User: The target is SH3 domain-binding glutamic acid-rich-like protein.

Target sequence: MPIIPATWKAEIIKKKQQDVLGFLEANKIGFEEKDIAANEENRKWMRENVPENSRPATGYPLPPQIFNESQYRGDYDAFFEARENNAVYAFLGLTAPPGSKEAEAQAKQQA

Starting binder sequence: SPSPAEEALAAKEKIRNFARFIVASSSASEELRKSGQALLDEVLALLEEGDDNEEKIAALLVEMDWMYLDYKKEQ

Predicted structure:
Amino acid sequence: MPIIPATWKAEIIKKKQQDVLGFLEANKIGFEEKDIAANEENRKWMRENVPENSRPATGYPLPPQIFNESQYRGDYDAFFEARENNAVYAFLGLTAPPGSKEAEAQAKQQA
Amino acid sequence: SPSPAEEALAAKEKIRNFARFIVASSSASEELRKSGQALLDEVLALLEEGDDNEEKIAALLVEMDWMYLDYKKEQ
């Protein structure tokens, strides 16, 4: 299923978004980016698909917001923590490839 | 050229002025005014503490820009 990073293509938050997109590209994870800054339908989609309890007090969740199809996975902080814990594929709702750092980390935990 | 502290203050003041405008706007929906109040509360806390954290300010600028798009759409 395709991963959907909902992003705001503006200079202000570019670094966090590039970190997420760069990870997906480097690991050949298929994705379809939704730019919410220029596209009103993408903004509507993001609001319909981010849970109410995952929104800040302003009601405007800070991009990037990460989805697997319409299933909300989390924001940048959740992605960053998942990567620190060798659990990014699980965070994305994907199976870690054999031989990956994540697959090795899970094998060590089970040993 | 402005120092990083002067830039941070200018950005915080811009956010504050925008949020005040939204909160006071009779043409904005109640939902948008509530969002504006939340934005105002956050930026006033940064101003009171003298917090110049670049990431926090950038986050509020994105929220402000998004809120402005919603405001324009409601008009």
């Amino acid at each position: 299923m395709p991963i959907i990073p909902a992003t705001w293509k503006a200079e202000i938050i570019k670094k966090k978004q590039q970190d997420v997109l760069g990870f997906l590209e480097a690991n050949k994870i298929g994705f379809e980016e939704k730019d919410i800054a220029a596209n009103e339908e993408n903004r509507k989609w993001m609001r319909e698909n981010v849970p109410e309890n995952s929104r800040p007090a302003t009601g405007y969740p800070l991009p990037p917001q990460i989805f697997n199809e319409s299933q909300y996975r989390g924001d940048y902080d959740a992605f960053f923590e998942a990567r620190e814990n060798n659990a990014v594929y699980a965070f994305l709702g994907l199976t870690a490839p054999p031989g990956s750092k994540e697959a090795e980390a899970q094998a060590k935990q089970q040993a | 050229s402005p120092s990083p502290a002067e830039e941070a203050l200018a950005a915080k003041e811009k956010i504050r002025n925008f949020a005040r405008f939204i909160v006071a706007s009779s043409s904005a929906s109640e939902e948008l005014r509530k969002s504006g109040q939340a934005l105002l509360d956050e930026v006033l806390a940064l101003l009171e503490e003298g917090d110049d954290n670049e990431e926090k300010i950038a986050a509020l600028l994105v929220e402000m820009d998004w809120m402005y798009l919603d405001y324009k759409k409601e008009q």

All structures and binding outcomes discussed here are computational predictions, and none comes from an assay.

Is predicted binding preserved, improved or reduced after changing the binder's Leu61 to Ile and Val62 to Gln?

Model: Preserved. On helix 3, Leu61 only grazes the target's Ile12, and Ile makes no lasting contact. Gln62 keeps valine's contacts with the target's Ile13 and Leu62 but loses Trp8. The binder shifts: its Ala59 and Asp65 lose their contacts, while its Glu31 gains a salt bridge to the target's Arg47. These changes may offset each other, and the starting design remains the best so far.

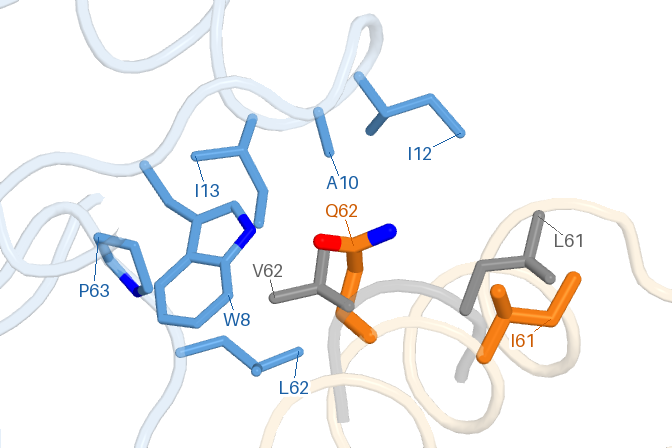
Leu61 to Ile and Val62 to Gln near the target's Trp8, Ile12, Ile13 and Leu62, with old side chains gray, new ones orange and target residues blue. Here and below, any dashes link polar atoms that lie close in one sampled model; the text goes by what most predictions agree on, which may be fewer bonds.

User: How does Met67 to Arg with Asp70 to Asn change predicted affinity?

Model: It probably lowers it sharply, and no reliable complex is predicted. Both helix 3 residues originally lie against the target's Tyr60, and Asp70 also hydrogen-bonds to it and forms a salt bridge with the target's Arg47. Asn removes that negative charge while Arg adds a positive one nearby. Either could be responsible, and neither is kept.

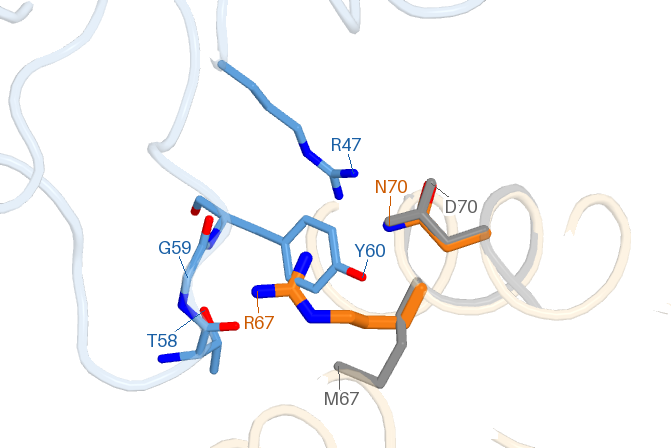
Met67 to Arg and Asp70 to Asn, overlaid on the earlier design's pose, near the target's Arg47 and Tyr60.

User: Can I order Leu32 to Glu with Leu69 to Ile without worrying about losing binding?

Model: No, binding likely drops steeply. Leu32, on helix 2, just brushes the target's Tyr60, and Leu69, on helix 3, rests against the target's Arg43. The variant has no dependable pose to inspect. A charge in place of a leucine might disturb the binder's own packing, and beta-branched Ile suits a helix less well, but the two effects cannot be separated.

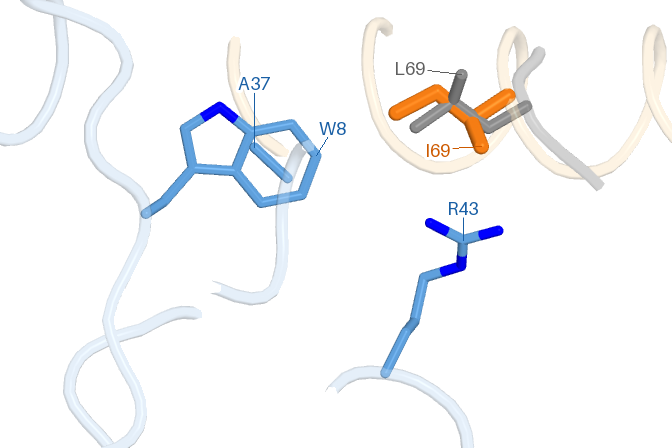
Leu69 to Ile beside the target's Trp8, Ala37 and Arg43.

User: What would you expect Leu61 to Met to do to the strength of binding, if anything?

Model: Probably nothing. Met, like Leu, only skims the target's Ile12. Exchanging hydrophobic side chains at the rim of the interface seems to matter little, and Leu61 stays.

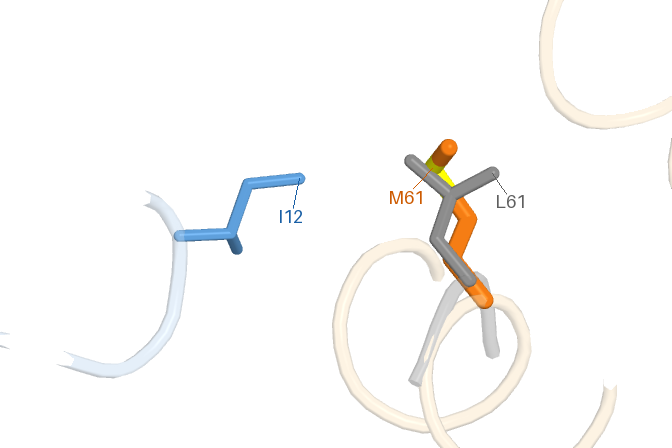
Leu61 to Met beside the target's Ile12.

User: If Ala38 to Glu and Glu55 to Lys were the only differences from the best design so far, would predicted binding remain the same?

Model: No, it is predicted to decrease greatly, with no trustworthy placement of the binder. Ala38, on helix 2, sits against the target's loop residues Ala57 and Thr58, where Glu may not fit. Glu55, on helix 3, forms a salt bridge with the target's Lys16, and Lys would turn that attraction into repulsion. Both explanations are plausible.

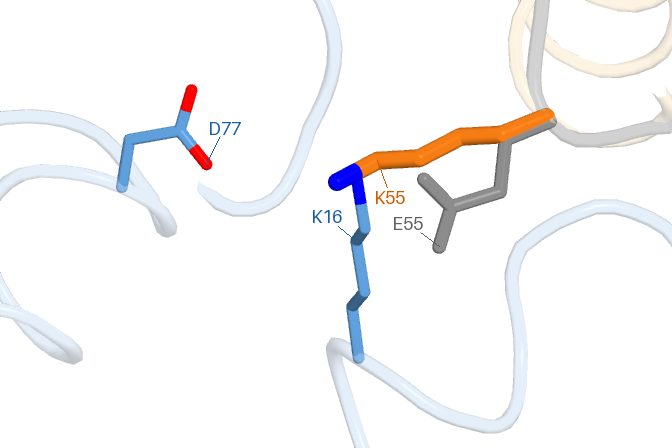
Glu55 to Lys, overlaid on the earlier design's pose, near the target's Lys16 and Asp77.

User: I'm thinking about Glu42 to Tyr for the binder. Worth it?

Model: Probably not; binding is predicted to fall a long way. Glu42, on helix 2, makes only glancing contact with the target's Thr58, yet with Tyr the predicted pose becomes unreliable. So light a contact does not explain the loss, although a rigid aromatic ring may be hard to accommodate beside this loop.

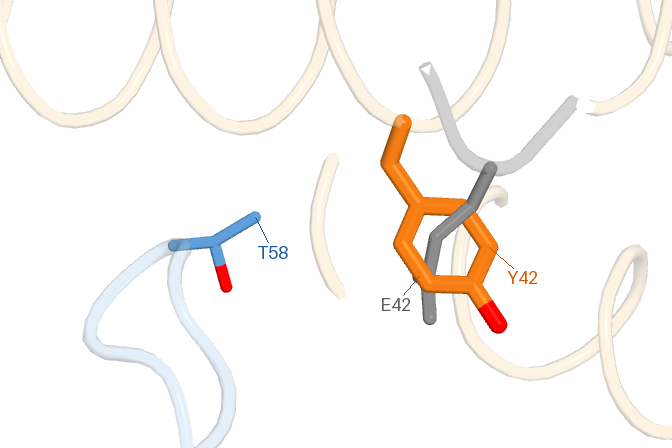
Glu42 to Tyr beside the target's Thr58.

User: Is predicted binding preserved, improved or reduced following Val62 to Tyr and Trp66 to Ile?

Model: Greatly reduced, with no convincing complex. These residues lie a turn apart in the middle of the interface. Val62 meets the target's Trp8, Ile13 and Leu62, while Trp66 reaches its Trp8, Ile36, Arg43, Met46, Tyr60 and Pro61. Tyr could crowd the first site, or short, branched Ile could fit the second poorly. The pair does not reveal which.

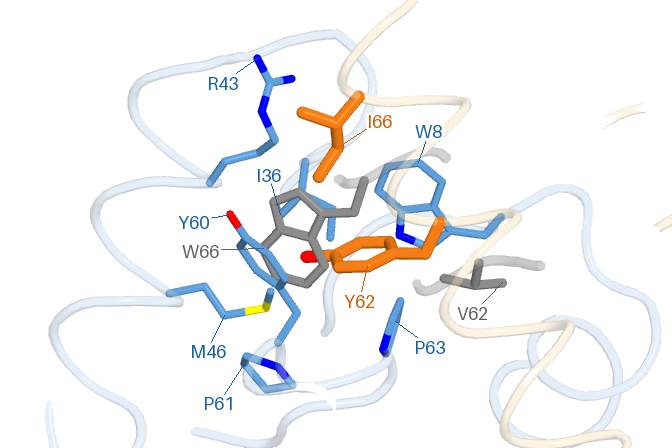
Val62 to Tyr and Trp66 to Ile among the target's Trp8, Ile36, Arg43, Met46 and Tyr60.

User: How does Leu61 to Val change predicted affinity for the target?

Model: It probably leaves it unchanged. Val makes firmer contact with the target's Ile12 than Leu does, without an expected benefit. With Ile and Met also tolerated, binder position 61 appears to contribute little. The starting design is still the best so far.

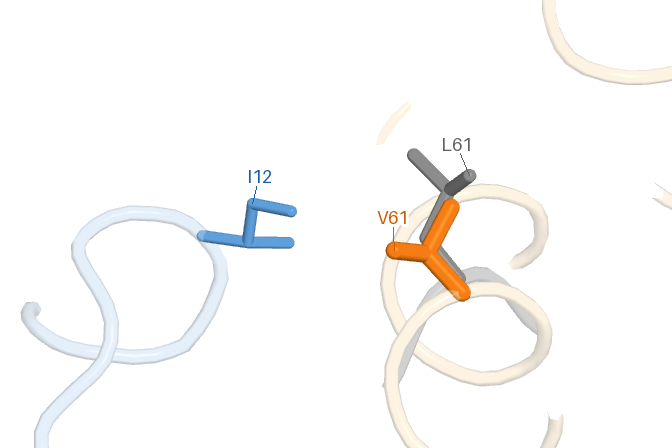
Leu61 to Val beside the target's Ile12.

User: Can I order Ala58 to Phe without worrying about losing binding?

Model: No, binding likely drops. The binder's Ala58, on helix 3, lies against the target's Ile12. Phe reaches Ile13 as well, but the binder's Asp65 loses contact with the target's Trp8. The ring may keep the helix from seating as closely, so added hydrophobic contact need not help.

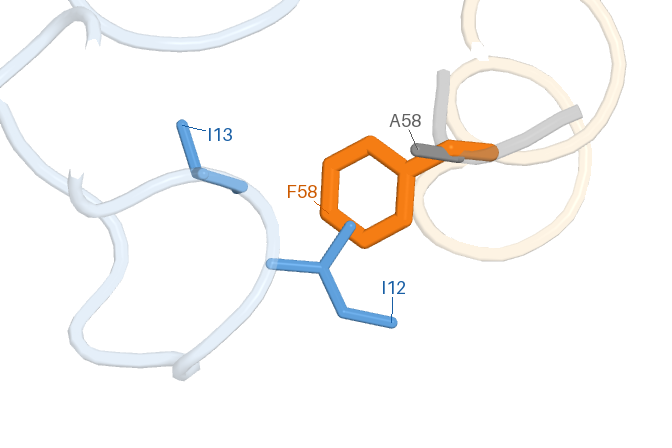
Ala58 to Phe beside the target's Ile12 and Ile13.

User: What would you expect Leu69 to Phe with Asp70 to Asn to do to binding strength?

Model: Probably weaken it severely, leaving no credible pose. Phe brings bulk to where Leu69 meets the target's Arg43, and Asn again removes the charge that pairs with the target's Arg47. Both variants containing Asn70 fare badly, which suggests that the acid matters, though each carries another substitution.

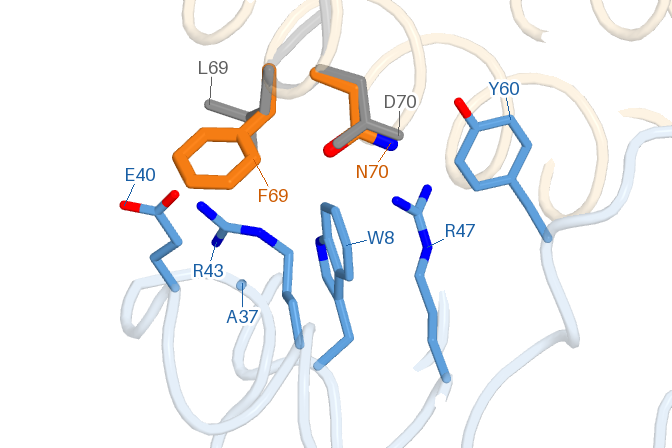
Leu69 to Phe and Asp70 to Asn, overlaid on the earlier design's pose, near the target's Arg43, Arg47 and Tyr60.

User: If Leu39 to Val were the only difference from the best design so far, would predicted binding remain the same?

Model: Yes, it is expected to stay about the same. On helix 2, Val settles against the target's Thr58, which Leu only grazes, while the binder's Asp65 comes away from the target's Trp8. This looks like an even trade, and Leu39 is retained.

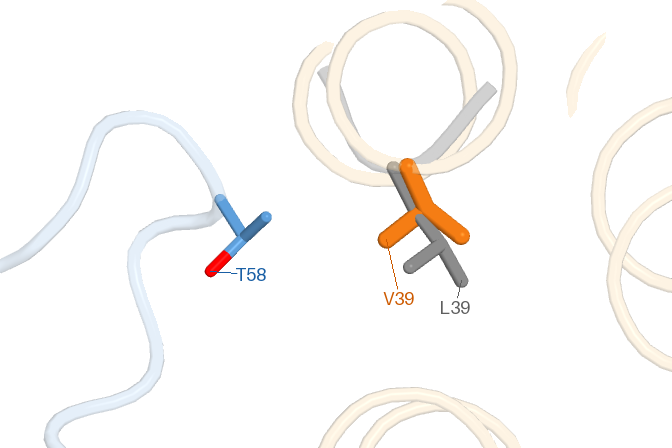
Leu39 to Val beside the target's Thr58.

User: What about Leu69 to Glu? Worth it?

Model: Not for binding; no change is expected. Despite its opposite charge, Glu forms no salt bridge with the target's Arg43 and touches it less than Leu does. The binder shifts, its Ala59 leaving the target's Leu62 and its Asp65 and Trp66 leaving the target's Trp8. The contacts do not explain why these losses are tolerated. The starting design stays.

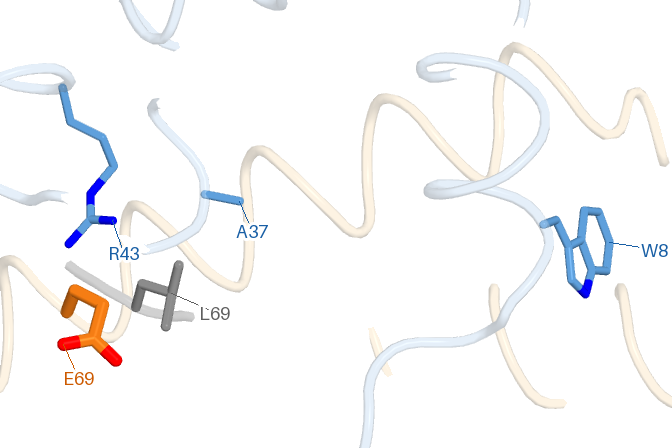
Leu69 to Glu near the target's Trp8, Ala37 and Arg43.

User: Is predicted binding preserved, improved or reduced with Ala38 to Asn and Val62 to Trp?

Model: Reduced by a wide margin, and the binder's position becomes uncertain. Both substitutions enlarge small residues that sit close to the target, Ala38 against its Ala57 and Thr58, and Val62 against its Trp8, Ile13 and Leu62. Crowding at either site could account for this. So far binder position 62 tolerates flexible Gln, whereas both pairs with an aromatic ring there fare badly.

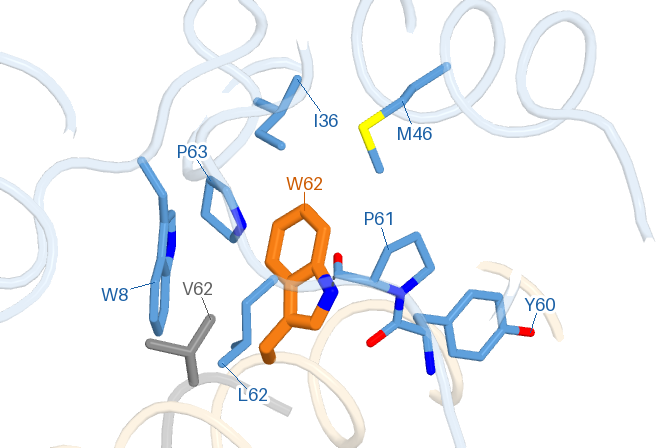
Val62 to Trp among the target's Trp8, Ile36, Met46, Tyr60 and Leu62.

User: How does Trp66 to Met change predicted affinity?

Model: It probably raises it, making this variant the best design so far. Met keeps contact with the target's Trp8, Arg43 and Tyr60 but gives up Ile36, Met46 and Pro61. Elsewhere, the binder's Glu31 gains a salt bridge to the target's Arg47, Ser35 meets the target's Tyr60, and Leu69 reaches the target's Trp8 as Val62 loses it. A slimmer, flexible side chain may let both helices settle more comfortably. Met is also unbranched, unlike the Ile tried here in a pair.

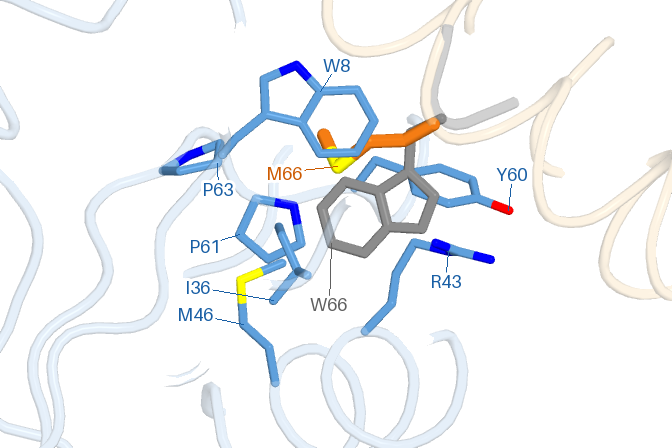
Trp66 to Met among the target's Trp8, Ile36, Arg43, Met46, Tyr60 and Pro61.

User: Can I add Leu32 to Ile to that design without worrying about losing binding?

Model: Yes, binding is predicted to hold steady. Leu32's faint contact with the target's Tyr60 disappears with Ile, so it seems dispensable. Ile keeps the position hydrophobic, which the earlier Glu does not, but offers no gain. Only Met66 is carried forward.

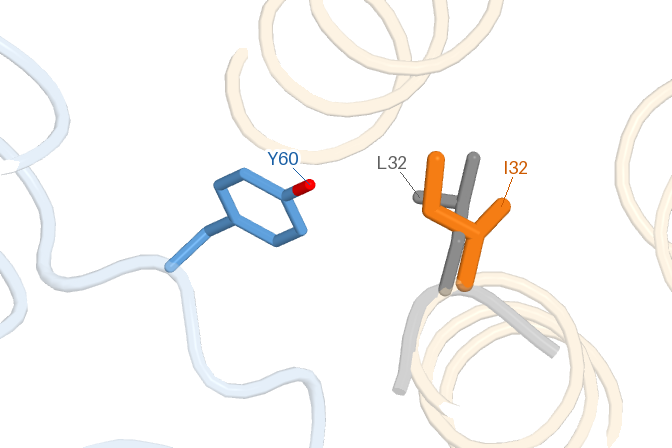
Leu32 to Ile near the target's Tyr60.

User: What would you expect Met67 to Ile with Lys73 to Ala to do to binding strength?

Model: Probably strengthen it, and both substitutions join Met66 in the best design so far. Ile67 lies against the target's Tyr60 as Met does, and Ala73, near the end of helix 3, still touches the target's Glu40. The binder's Glu63 loses its contact with Tyr60. These contacts do not explain the gain. Ile has less freedom to lose on binding and Ala favors a helix, but neither can be credited alone.

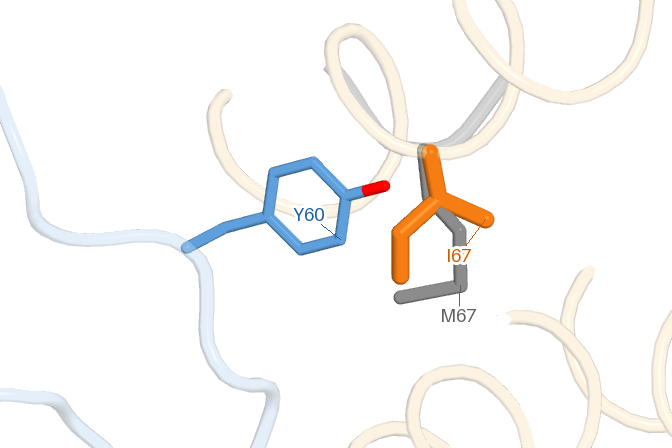
Met67 to Ile beside the target's Tyr60.

User: If Ala38 to Tyr and Ala59 to Leu were the only differences from the best design so far, would predicted binding remain the same?

Model: No, it is predicted to decrease substantially. Tyr38 still meets the target's Ala57 and Thr58, and Leu59, on helix 3, adds the target's Ile12 to alanine's contact with Leu62. However, the binder's Leu39 loses the contact it has by now with the target's Thr58. One or both larger side chains may prop the surfaces apart, so the alanines stay.

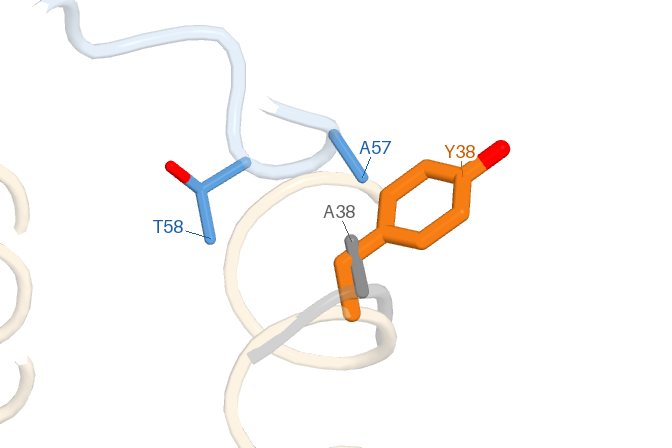
Ala38 to Tyr beside the target's Ala57 and Thr58.

User: I'm thinking about Glu31 to Gln with Glu42 to Leu. Worth it?

Model: Not for binding; no change is expected, and neither is kept. On helix 2, Gln31 gives up the salt bridge to the target's Arg47, suggesting that this bridge is optional. Leu42 brushes the target's Thr58, where Glu in the current design brushes Ala57. The earlier result with Tyr42 may therefore reflect the ring more than the lost charge.

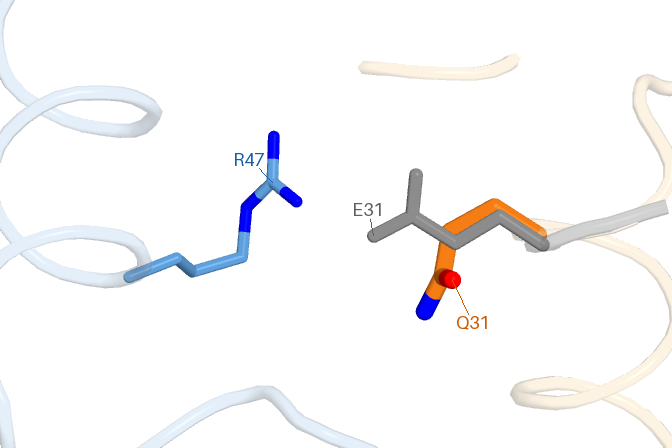
Glu31 to Gln near the target's Arg47.

User: Is predicted binding preserved, improved or reduced following Ala59 to Phe and Ile67 to Pro?

Model: Heavily reduced, with no reliable complex. Phe puts a large ring where Ala59 meets the target's Leu62. Pro replaces the residue lying against the target's Tyr60 and, lacking a backbone amide hydrogen, could kink helix 3. Either might be enough, and neither is carried forward.

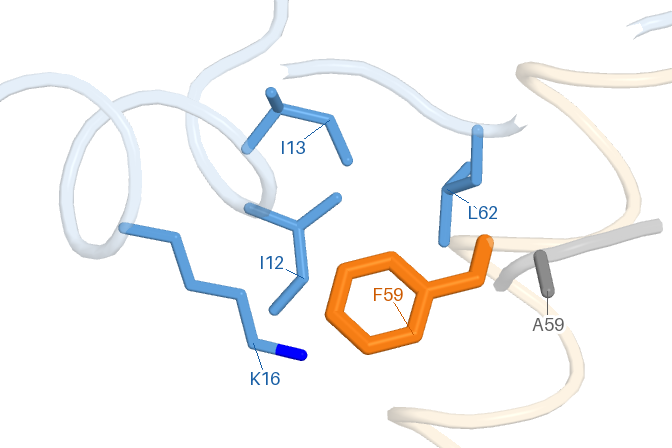
Ala59 to Phe near the target's Ile12, Ile13, Lys16 and Leu62.

User: Which design is best overall, and what does this target want from a binder?

Model: The best design carries Trp66 to Met, Met67 to Ile and Lys73 to Ala. It is predicted to bind far better than the starting design, with a confidently modelled interface.

Final binder sequence: SPSPAEEALAAKEKIRNFARFIVASSSASEELRKSGQALLDEVLALLEEGDDNEEKIAALLVEMDMIYLDYKAEQ

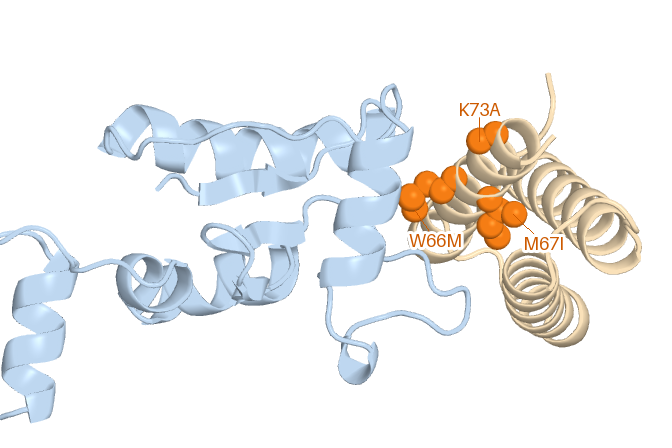
The whole final complex, with the target pale blue, the binder pale orange and side chains that differ from the start as orange spheres.

The predictions favor moderately sized hydrophobic side chains along helix 3. Met66 lies against the target's Trp8, Arg43 and Tyr60, and it is the only substitution that improves predicted binding by itself. Around it, Val62 meets the target's Ile13 and Leu62, Ile67 its Tyr60, and Leu69 its Trp8, Ala37 and Arg43, although Gln62 and Glu69 are tolerated in the starting design.

They also favor keeping the polar anchors. The binder's Asp70 forms salt bridges with the target's Arg43 and Arg47 and a hydrogen bond with its Tyr60, while Glu55 pairs with the target's Lys16. The case for both acids rests on paired substitutions. The binder's Ser35 and Glu63 hydrogen-bond to the target's Thr58, Ser35 through the target's backbone, but neither is varied here. Binder position 61 accepts several aliphatic side chains or Met, and the charges at 31 and 73 appear dispensable.

Where the surfaces come close, at binder positions 38, 58 and 59, the predictions favor alanine. They argue against aromatic rings at 42 and 58 and, less directly because those changes come in pairs, against bulk at 38 and 59, rings at 62, and Arg or Pro at 67. Overall, they favor side chains that let both helices sit close to the target over larger ones that simply reach more of it.